Biochemist: The target is the ribosomal silencing factor RsfS from Spirochaetaceae.

Target sequence: MENVVINDVLTLAKEIEGLKGSNTLALNLMEHCSWTSYFIITTCSSNAHLKGVVNEIRGKIHSMGYSIKQNRKNTGDSNWVLLDCGDFIIHLMNDELREYYNLEELWKDSEVVYSSSSNVS

Starting nanobody, numbered sequentially along the chain: EVQLQASGGGLVQPGGSLRLSCAASGIIGSIDRFSWYRQAPGKQREVVATIIFDYITFYQDSVEGRFTISRDMAKNTVYLQMNSLKPEDTAVYFCNALVSGRGYHRYWGQGTQVTVSS

Here is the predicted structure of the unmutated complex.
Amino acid sequence: MENVVINDVLTLAKEIEGLKGSNTLALNLMEHCSWTSYFIITTCSSNAHLKGVVNEIRGKIHSMGYSIKQNRKNTGDSNWVLLDCGDFIIHLMNDELREYYNLEELWKDSEVVYSSSSNVS
Amino acid sequence: EVQLQASGGGLVQPGGSLRLSCAASGIIGSIDRFSWYRQAPGKQREVVATIIFDYITFYQDSVEGRFTISRDMAKNTVYLQMNSLKPEDTAVYFCNALVSGRGYHRYWGQGTQVTVSS
């Protein structure tokens, strides 16, 4: 049972929203993916914003007891940062790359456990 | 002129295996994402498996555990290993590539027929 992981995912999603990550979404992949349990996907408005969010949440991730795997070139583009925490992965992207890769469409049948989309209050 | 050439389809009995391949040529830039789609008669085209870079993989629920997507980065080629084939897997299979370089572009290959029948 992964009650601790989902709570950590929700905490990080809320932290990202507080750092102005827009359209923040968390997906439960446990029934659809064998190599990780959750995605958190968020949109940042600039490279500087993206780097600022990454710097803030790295500390939070480590304080929660997770390690960020540093095993590969995330992308060839600084507008997409992937933080692989094992049990979950955080994707930070600009609008263009989020639409281009469209990870949400691939996992559209997954349970949404957090959403701060444009219809949020 | 970008071209995606899919091959490896055929007729196979239930429980059998096939390996599809799709080679991309004429690429300027890098292929960020390969996908396999399929379309059965009378149905909409649906994604079967996707690989982004060499790391992020997606499988449709009905094929998880039976199909494996992989790619050869040097040859710009994607593969789909299909095991434990079922009649429901009968379809035309298409490869799709997302390419970045001068902008972001999508390309489709010709289909290859897979028929699973006793």

Structural biologist: All structures and binding effects here are predicted by computation rather than measured in a laboratory.

Biochemist: What does Asp32→Asn + Leu98→Val do to the nanobody?

Structural biologist: It is predicted to be strongly deleterious. Originally, Asp32 in CDR1 hydrogen-bonds to and lies against target Tyr101, while Leu98 in CDR3 rests on target Tyr100. The variant has no reliable binding geometry, and either swap could be responsible.

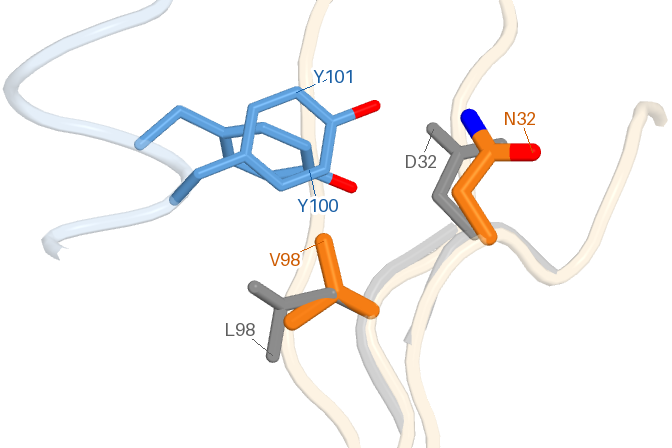
Asp32→Asn + Leu98→Val overlaid on the earlier pose near target Tyr100 and Tyr101, with old side chains gray, new ones orange and target residues blue. Here and below, any dashes link polar atoms that lie close in one sampled model; the text goes by what most predictions agree on, which may be fewer bonds.

Biochemist: And Arg33→Lys + Tyr55→His?

Structural biologist: This pair is also predicted to be strongly deleterious. Arg33 in CDR1 donates a hydrogen bond to the backbone of target Tyr101, and Tyr55 in CDR2 covers target Trp35, Arg72 and Leu82. Both replacements are smaller and may reach less well, but no dependable complex emerges to show that.

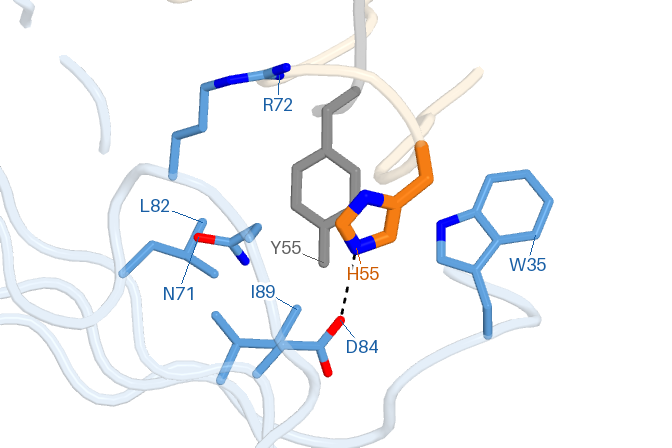
Tyr55→His among target Trp35, Arg72, Leu82 and Asp84.

Biochemist: What about Thr57→Ile in CDR2?

Structural biologist: That is predicted to be beneficial, and it enters the working design. Threonine hydrogen-bonds to target Trp35 through both backbone and side chain, whereas isoleucine keeps only the backbone bond. The hydroxyl seems dispensable, though the contacts don't explain the gain.

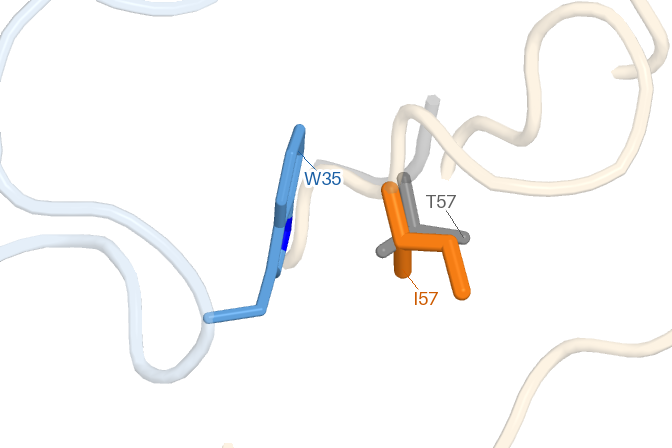
Thr57→Ile beside target Trp35.

Biochemist: How does Asp32→Ala + Phe53→Asp compare with that working design?

Structural biologist: It is predicted to be severely deleterious, with no convincing placement on the target. Alanine cannot make Asp32's hydrogen bond to target Tyr101. Aspartate puts a charge where CDR2's Phe53 lies against target Lys73 and Trp80. Either change might do the damage.

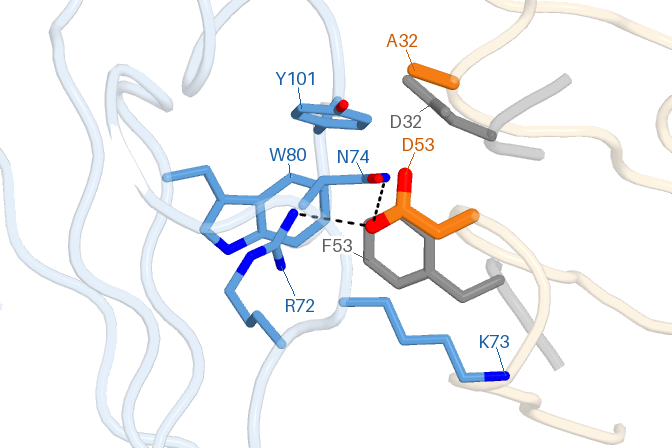
Asp32→Ala + Phe53→Asp near target Lys73, Trp80 and Tyr101.

Biochemist: And Asp32→Asn alone?

Structural biologist: Even alone it is predicted to be strongly deleterious, again leaving the pose unsettled. Asparagine has nearly the same shape but is uncharged, which suggests that the carboxylate matters, perhaps as a better acceptor for target Tyr101's hydroxyl. This swap could account for the first variant's result.

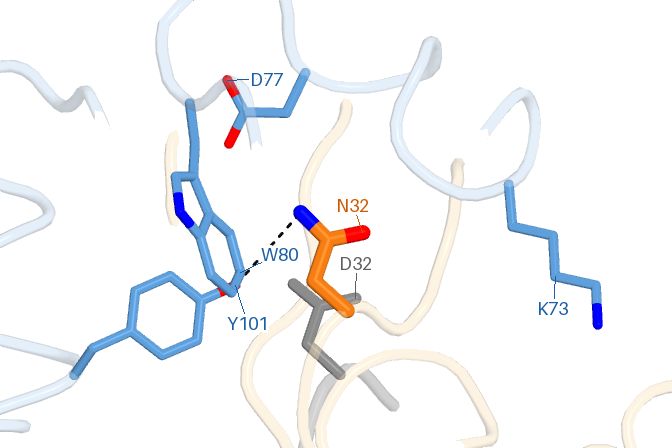
Asp32→Asn near target Lys73, Asp77, Trp80 and Tyr101.

Biochemist: What happens with Phe53→Tyr?

Structural biologist: The swap is predicted to be strongly deleterious. Phenylalanine nestles against target Lys73 and Trp80, while the tyrosine variant yields no trustworthy pose. The added hydroxyl may crowd this spot or be buried without a partner.

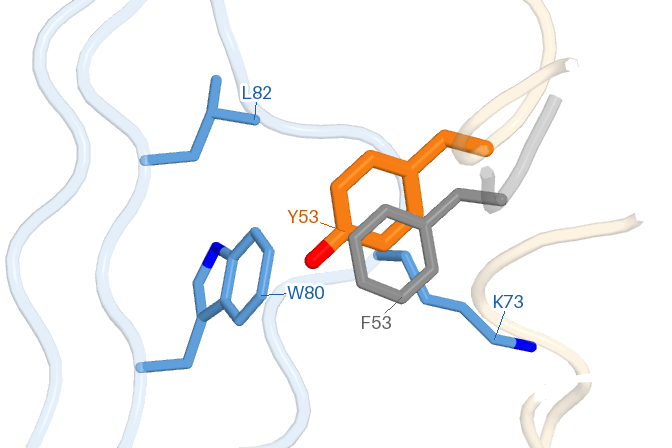
Phe53→Tyr beside target Lys73, Trp80 and Leu82.

Biochemist: What of Leu98→Pro + Val99→Ile in CDR3?

Structural biologist: Together they are predicted to be deleterious. Leu98 now spans target Tyr100 and Tyr101, but proline reaches only Tyr100. Ile99 merely grazes that residue, and the backbone hydrogen bonds to it from binder positions 99 and 105 disappear. Binder Arg33 gains contact with target Tyr101, but binder Tyr104 leaves target Glu96 and Leu97, suggesting that the loop shifts.

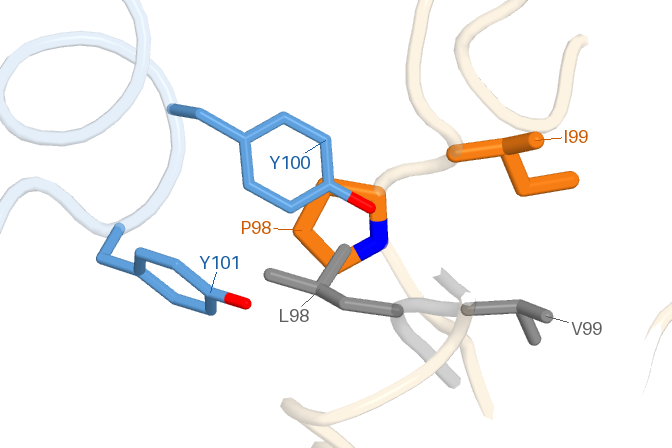
Leu98→Pro + Val99→Ile beside target Tyr100 and Tyr101.

Biochemist: And Phe53→Val + Leu98→Pro?

Structural biologist: This combination is predicted to be neutral, so the working design stands. Val53 keeps target Trp80 and trades Lys73 for Thr75. Nearby, binder Tyr55 gains a hydrogen bond to target Asp84, and binder Ile56 meets target His91. Proline again misses target Tyr101, and other CDR3 contacts fall away, so gains in one loop may offset losses in the other.

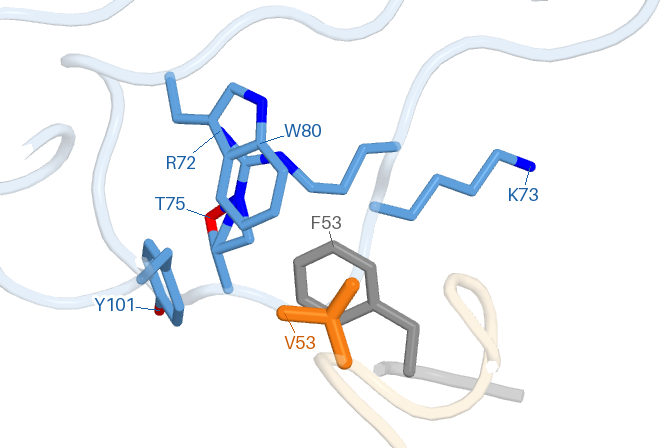
Phe53→Val near target Lys73, Thr75 and Trp80.

Biochemist: What does Tyr59→Pro do?

Structural biologist: It is predicted to be highly deleterious, with no well-defined complex. Tyr59, at the end of CDR2, only brushes target His32, so lost contact is an unlikely cause. Proline lacks a backbone NH and may distort the strand carrying the neighboring binder residues Ile57 and Phe58.

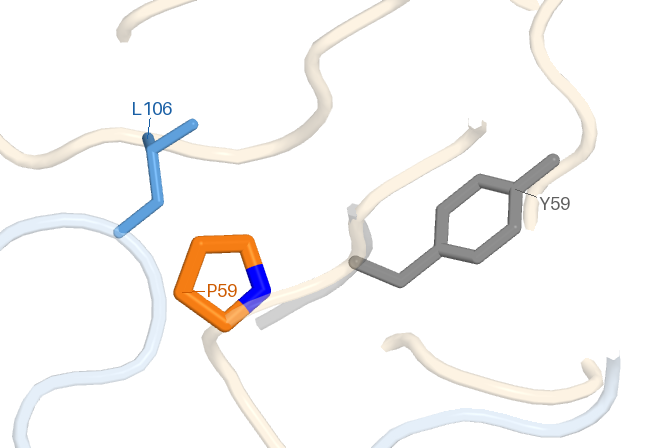
Tyr59→Pro overlaid on the earlier pose, with target Leu106.

Biochemist: How about Tyr55→Trp + Ile56→Met in CDR2?

Structural biologist: The pair is predicted to be beneficial, and both swaps join the working design. Trp55 keeps tyrosine's contacts with target Arg72 and Leu82, adds Trp35 and Ile89, and hydrogen-bonds to the backbone of Lys73. Met56 retains target Trp35, Trp80 and Leu82 but gives up Trp107. Binder Phe53 and Asp54 pick up target Asn74 and Lys73, respectively, while binder Ile52 leaves target Trp80. The broad indole and flexible methionine plausibly fit this greasy surface better, though their shares cannot be separated.

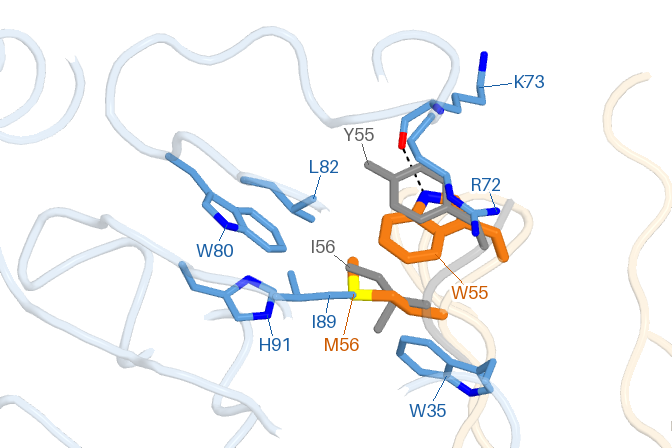
Tyr55→Trp + Ile56→Met among target Trp35, Lys73, Trp80, Leu82 and Ile89.

Biochemist: And Phe58→Leu + Leu98→Trp?

Structural biologist: That variant is predicted to be strongly deleterious. Both positions keep their target partners: Leu106 and Trp107 for CDR2 position 58, and Tyr100 and Tyr101 for position 98. Binder Arg33 even gains target Leu106. However, hydrogen bonds vanish from framework Asp61 to target His32 and from binder Arg106 to target Tyr100's backbone. Changing these side-chain sizes may unseat the nanobody.

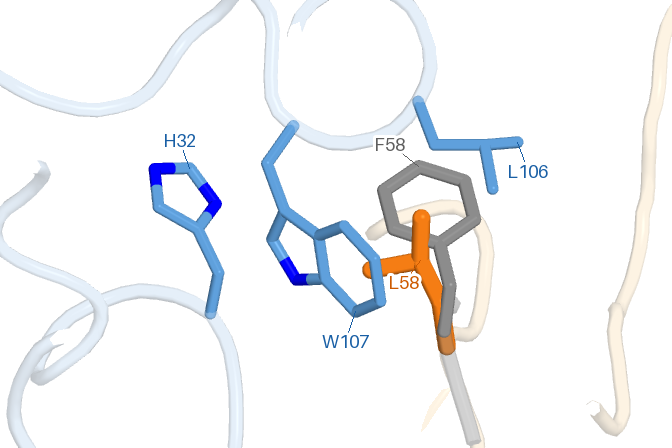
Phe58→Leu near target His32, Leu106 and Trp107.

Biochemist: What about Leu98→Pro + Val99→Thr?

Structural biologist: It is predicted to be deleterious. Proline loses target Tyr101, and Thr99 lacks valine's backbone bond to target Tyr100. Binder Ile52 gains contact with target Tyr101, but binder Asp32 lets go of it, and binder Tyr104 loses a hydrogen bond to target Asp77. The disturbance apparently spreads beyond CDR3.

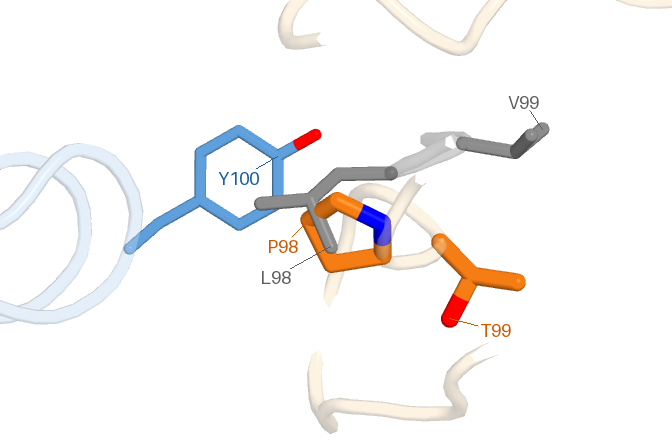
Leu98→Pro + Val99→Thr beside target Tyr100, with the earlier binder overlaid on the new pose.

Biochemist: And Phe58→Glu + Tyr104→Phe?

Structural biologist: These swaps are predicted to be severely deleterious, and no credible pose results. Glutamate brings a charge to where Phe58 meets the target's hydrophobic Leu106 and Trp107. Phenylalanine at CDR3 position 104 lacks the hydroxyl that bonds to target Asp77. Both are plausible costs.

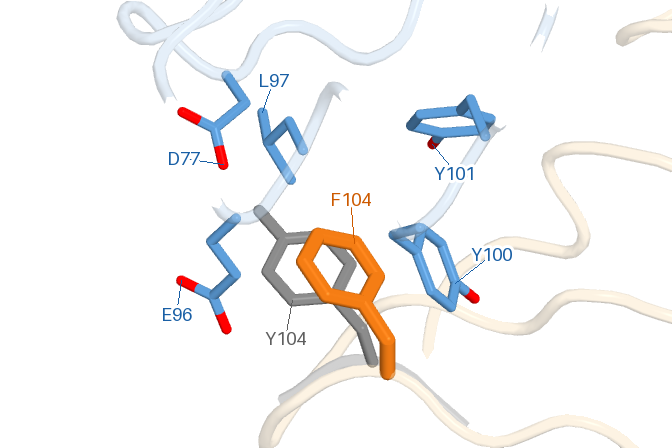
Tyr104→Phe overlaid on the earlier pose near target Asp77, Leu97 and Tyr100.

Biochemist: How does Leu98→Ile fare?

Structural biologist: It is predicted to be deleterious. Isoleucine still touches target Tyr100 and Tyr101, but binder Val99 loses its backbone bond to the former. Binder Tyr104 also leaves target Glu96, and binder Asp54 leaves target Lys73. Branching closer to the backbone may nudge CDR3 out of position.

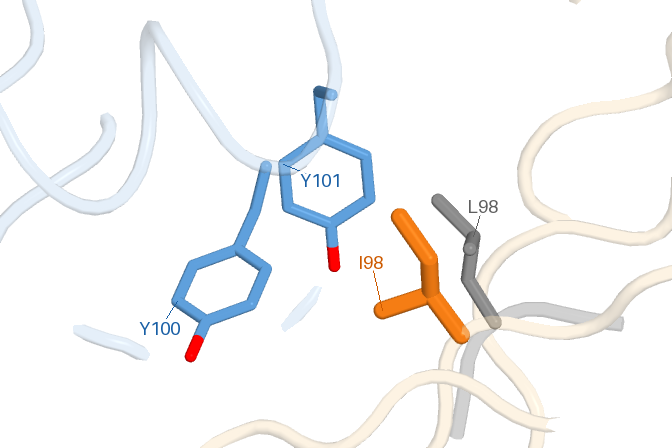
Leu98→Ile beside target Tyr100 and Tyr101.

Biochemist: And Leu98→Ala?

Structural biologist: This one is predicted to be strongly deleterious. Alanine keeps target Tyr100 but misses Tyr101, probably leaving a gap. Proline also misses that ring in variants that fare less badly, so the lost contact alone doesn't explain the size of the drop.

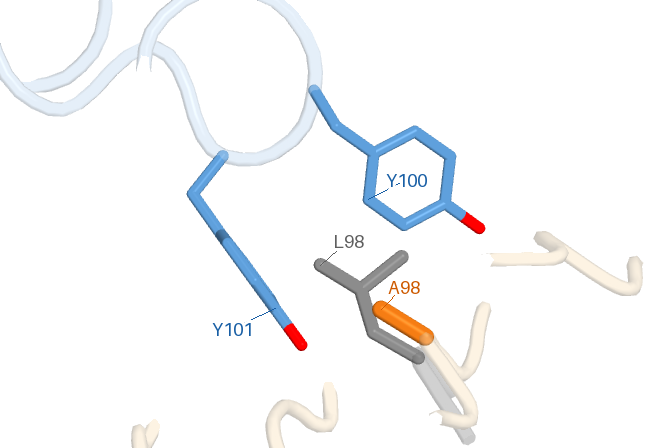
Leu98→Ala beside target Tyr100 and Tyr101.

Biochemist: What does Arg33→Met + Ser100→Ala do?

Structural biologist: It is predicted to be beneficial, and the working design takes both swaps. Met33 lies against target Tyr101, replacing arginine's hydrogen bond to that residue's backbone. In CDR3, Ser100 only skims target Tyr100, and alanine makes no lasting contact. Binder Tyr104 gains target Tyr101 and loses Glu96, while binder Val99 and His105 lose their backbone bonds to target Tyr100. Nonpolar packing around target Tyr101 may outweigh those losses, but neither swap is tested alone.

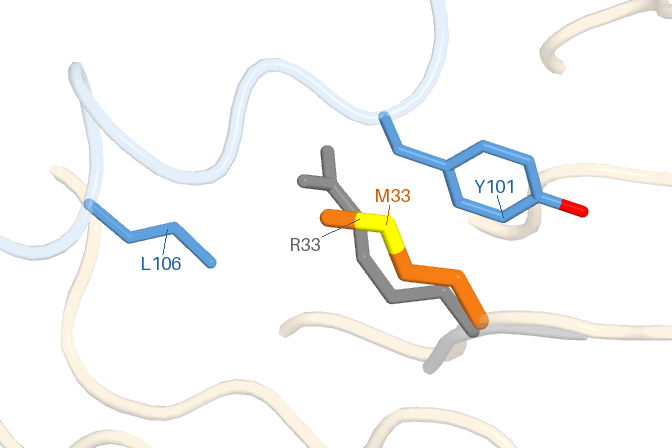
Arg33→Met near target Tyr101 and Leu106.

Biochemist: And Tyr104→Asn?

Structural biologist: That swap is predicted to be deleterious. Tyrosine hydrogen-bonds to target Asp77 and contacts Leu97, Tyr100 and Tyr101, whereas asparagine retains only Tyr100. Binder His105 regains its bond to target Tyr100, but binder Arg106 loses its own. Asparagine seems too short to bridge these partners.

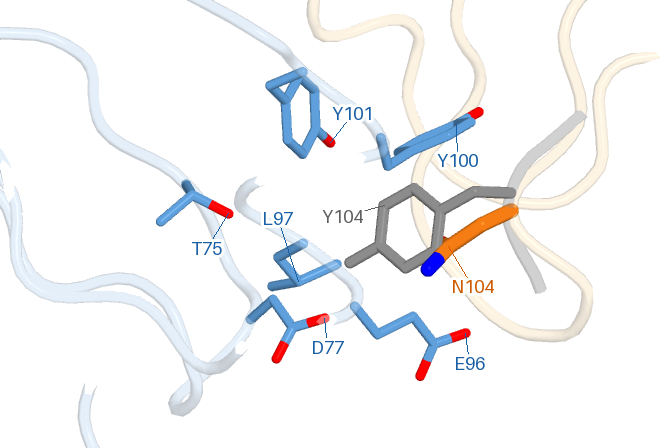
Tyr104→Asn among target Asp77, Leu97, Tyr100 and Tyr101.

Biochemist: What about Trp55→Tyr + Phe58→Ala?

Structural biologist: The combination is predicted to be strongly deleterious. Tyr55 hydrogen-bonds to target Asp84 but loses tryptophan's contacts with Trp35, Leu82, Ile89 and the Lys73 backbone. Ala58 keeps target Trp107 but not Leu106. Binder Ile52 and Phe53 gain contacts, while binder Asp54, Met56 and Asp61 each lose one. Earlier working designs carry Tyr55, which casts suspicion on Ala58 without isolating it.

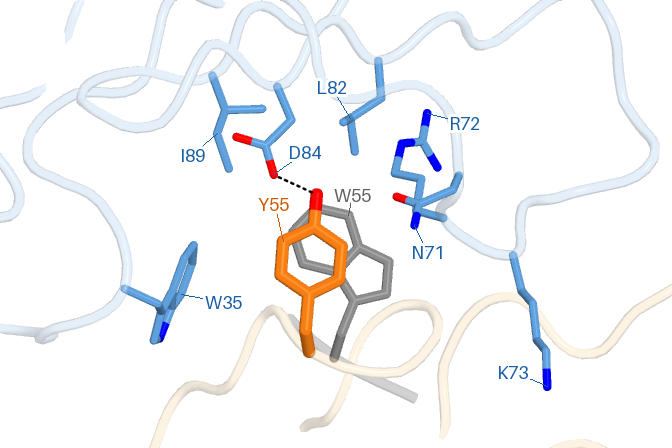
Trp55→Tyr among target Trp35, Lys73, Leu82, Asp84 and Ile89.

Biochemist: Which design is best overall?

Structural biologist: The one carrying Arg33→Met + Tyr55→Trp + Ile56→Met + Thr57→Ile + Ser100→Ala. It is predicted to bind far better than the starting nanobody, with a confidently modelled interface.

Final sequence: EVQLQASGGGLVQPGGSLRLSCAASGIIGSIDMFSWYRQAPGKQREVVATIIFDWMIFYQDSVEGRFTISRDMAKNTVYLQMNSLKPEDTAVYFCNALVAGRGYHRYWGQGTQVTVSS

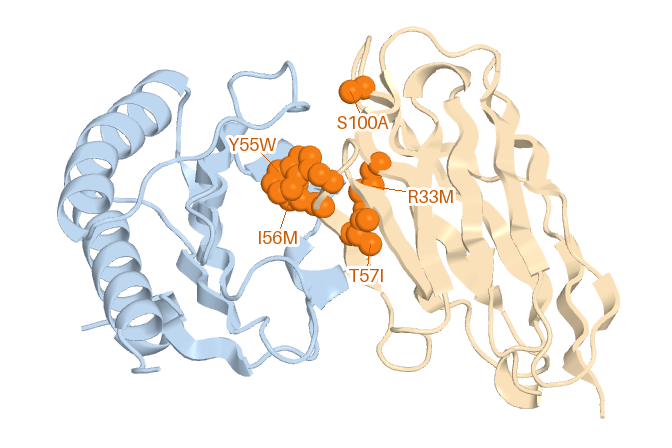
The final complex, with the target pale blue, the binder pale orange and side chains that differ from the start as orange spheres.

Biochemist: So what does this target want from a binder?

Structural biologist: The predictions favor broad nonpolar coverage held by a few specific hydrogen bonds. In CDR2, Trp55 and Met56 together cover target Trp35, Trp80, Leu82, Ile89 and His91, while Ile57 bonds to target Trp35 through its backbone. Position 53 seems to suit a nonpolar side chain against target Trp80. Phe58 sits on target Leu106 and Trp107, and every variant replacing it fares badly, though always alongside another swap.

Around target Tyr100 and Tyr101, they favor the binder's Asp32 carboxylate, leucine at 98, a Tyr104 that also reaches target Asp77, and Met33 paired with Ala100. Binder Asp61 and Arg106 add hydrogen bonds to target His32 and the Tyr100 backbone, respectively.

They disfavor asparagine at binder position 32 or 104, tyrosine at 53, proline at 59, and alanine or isoleucine at 98. Even conservative-looking swaps can carry a large predicted cost here.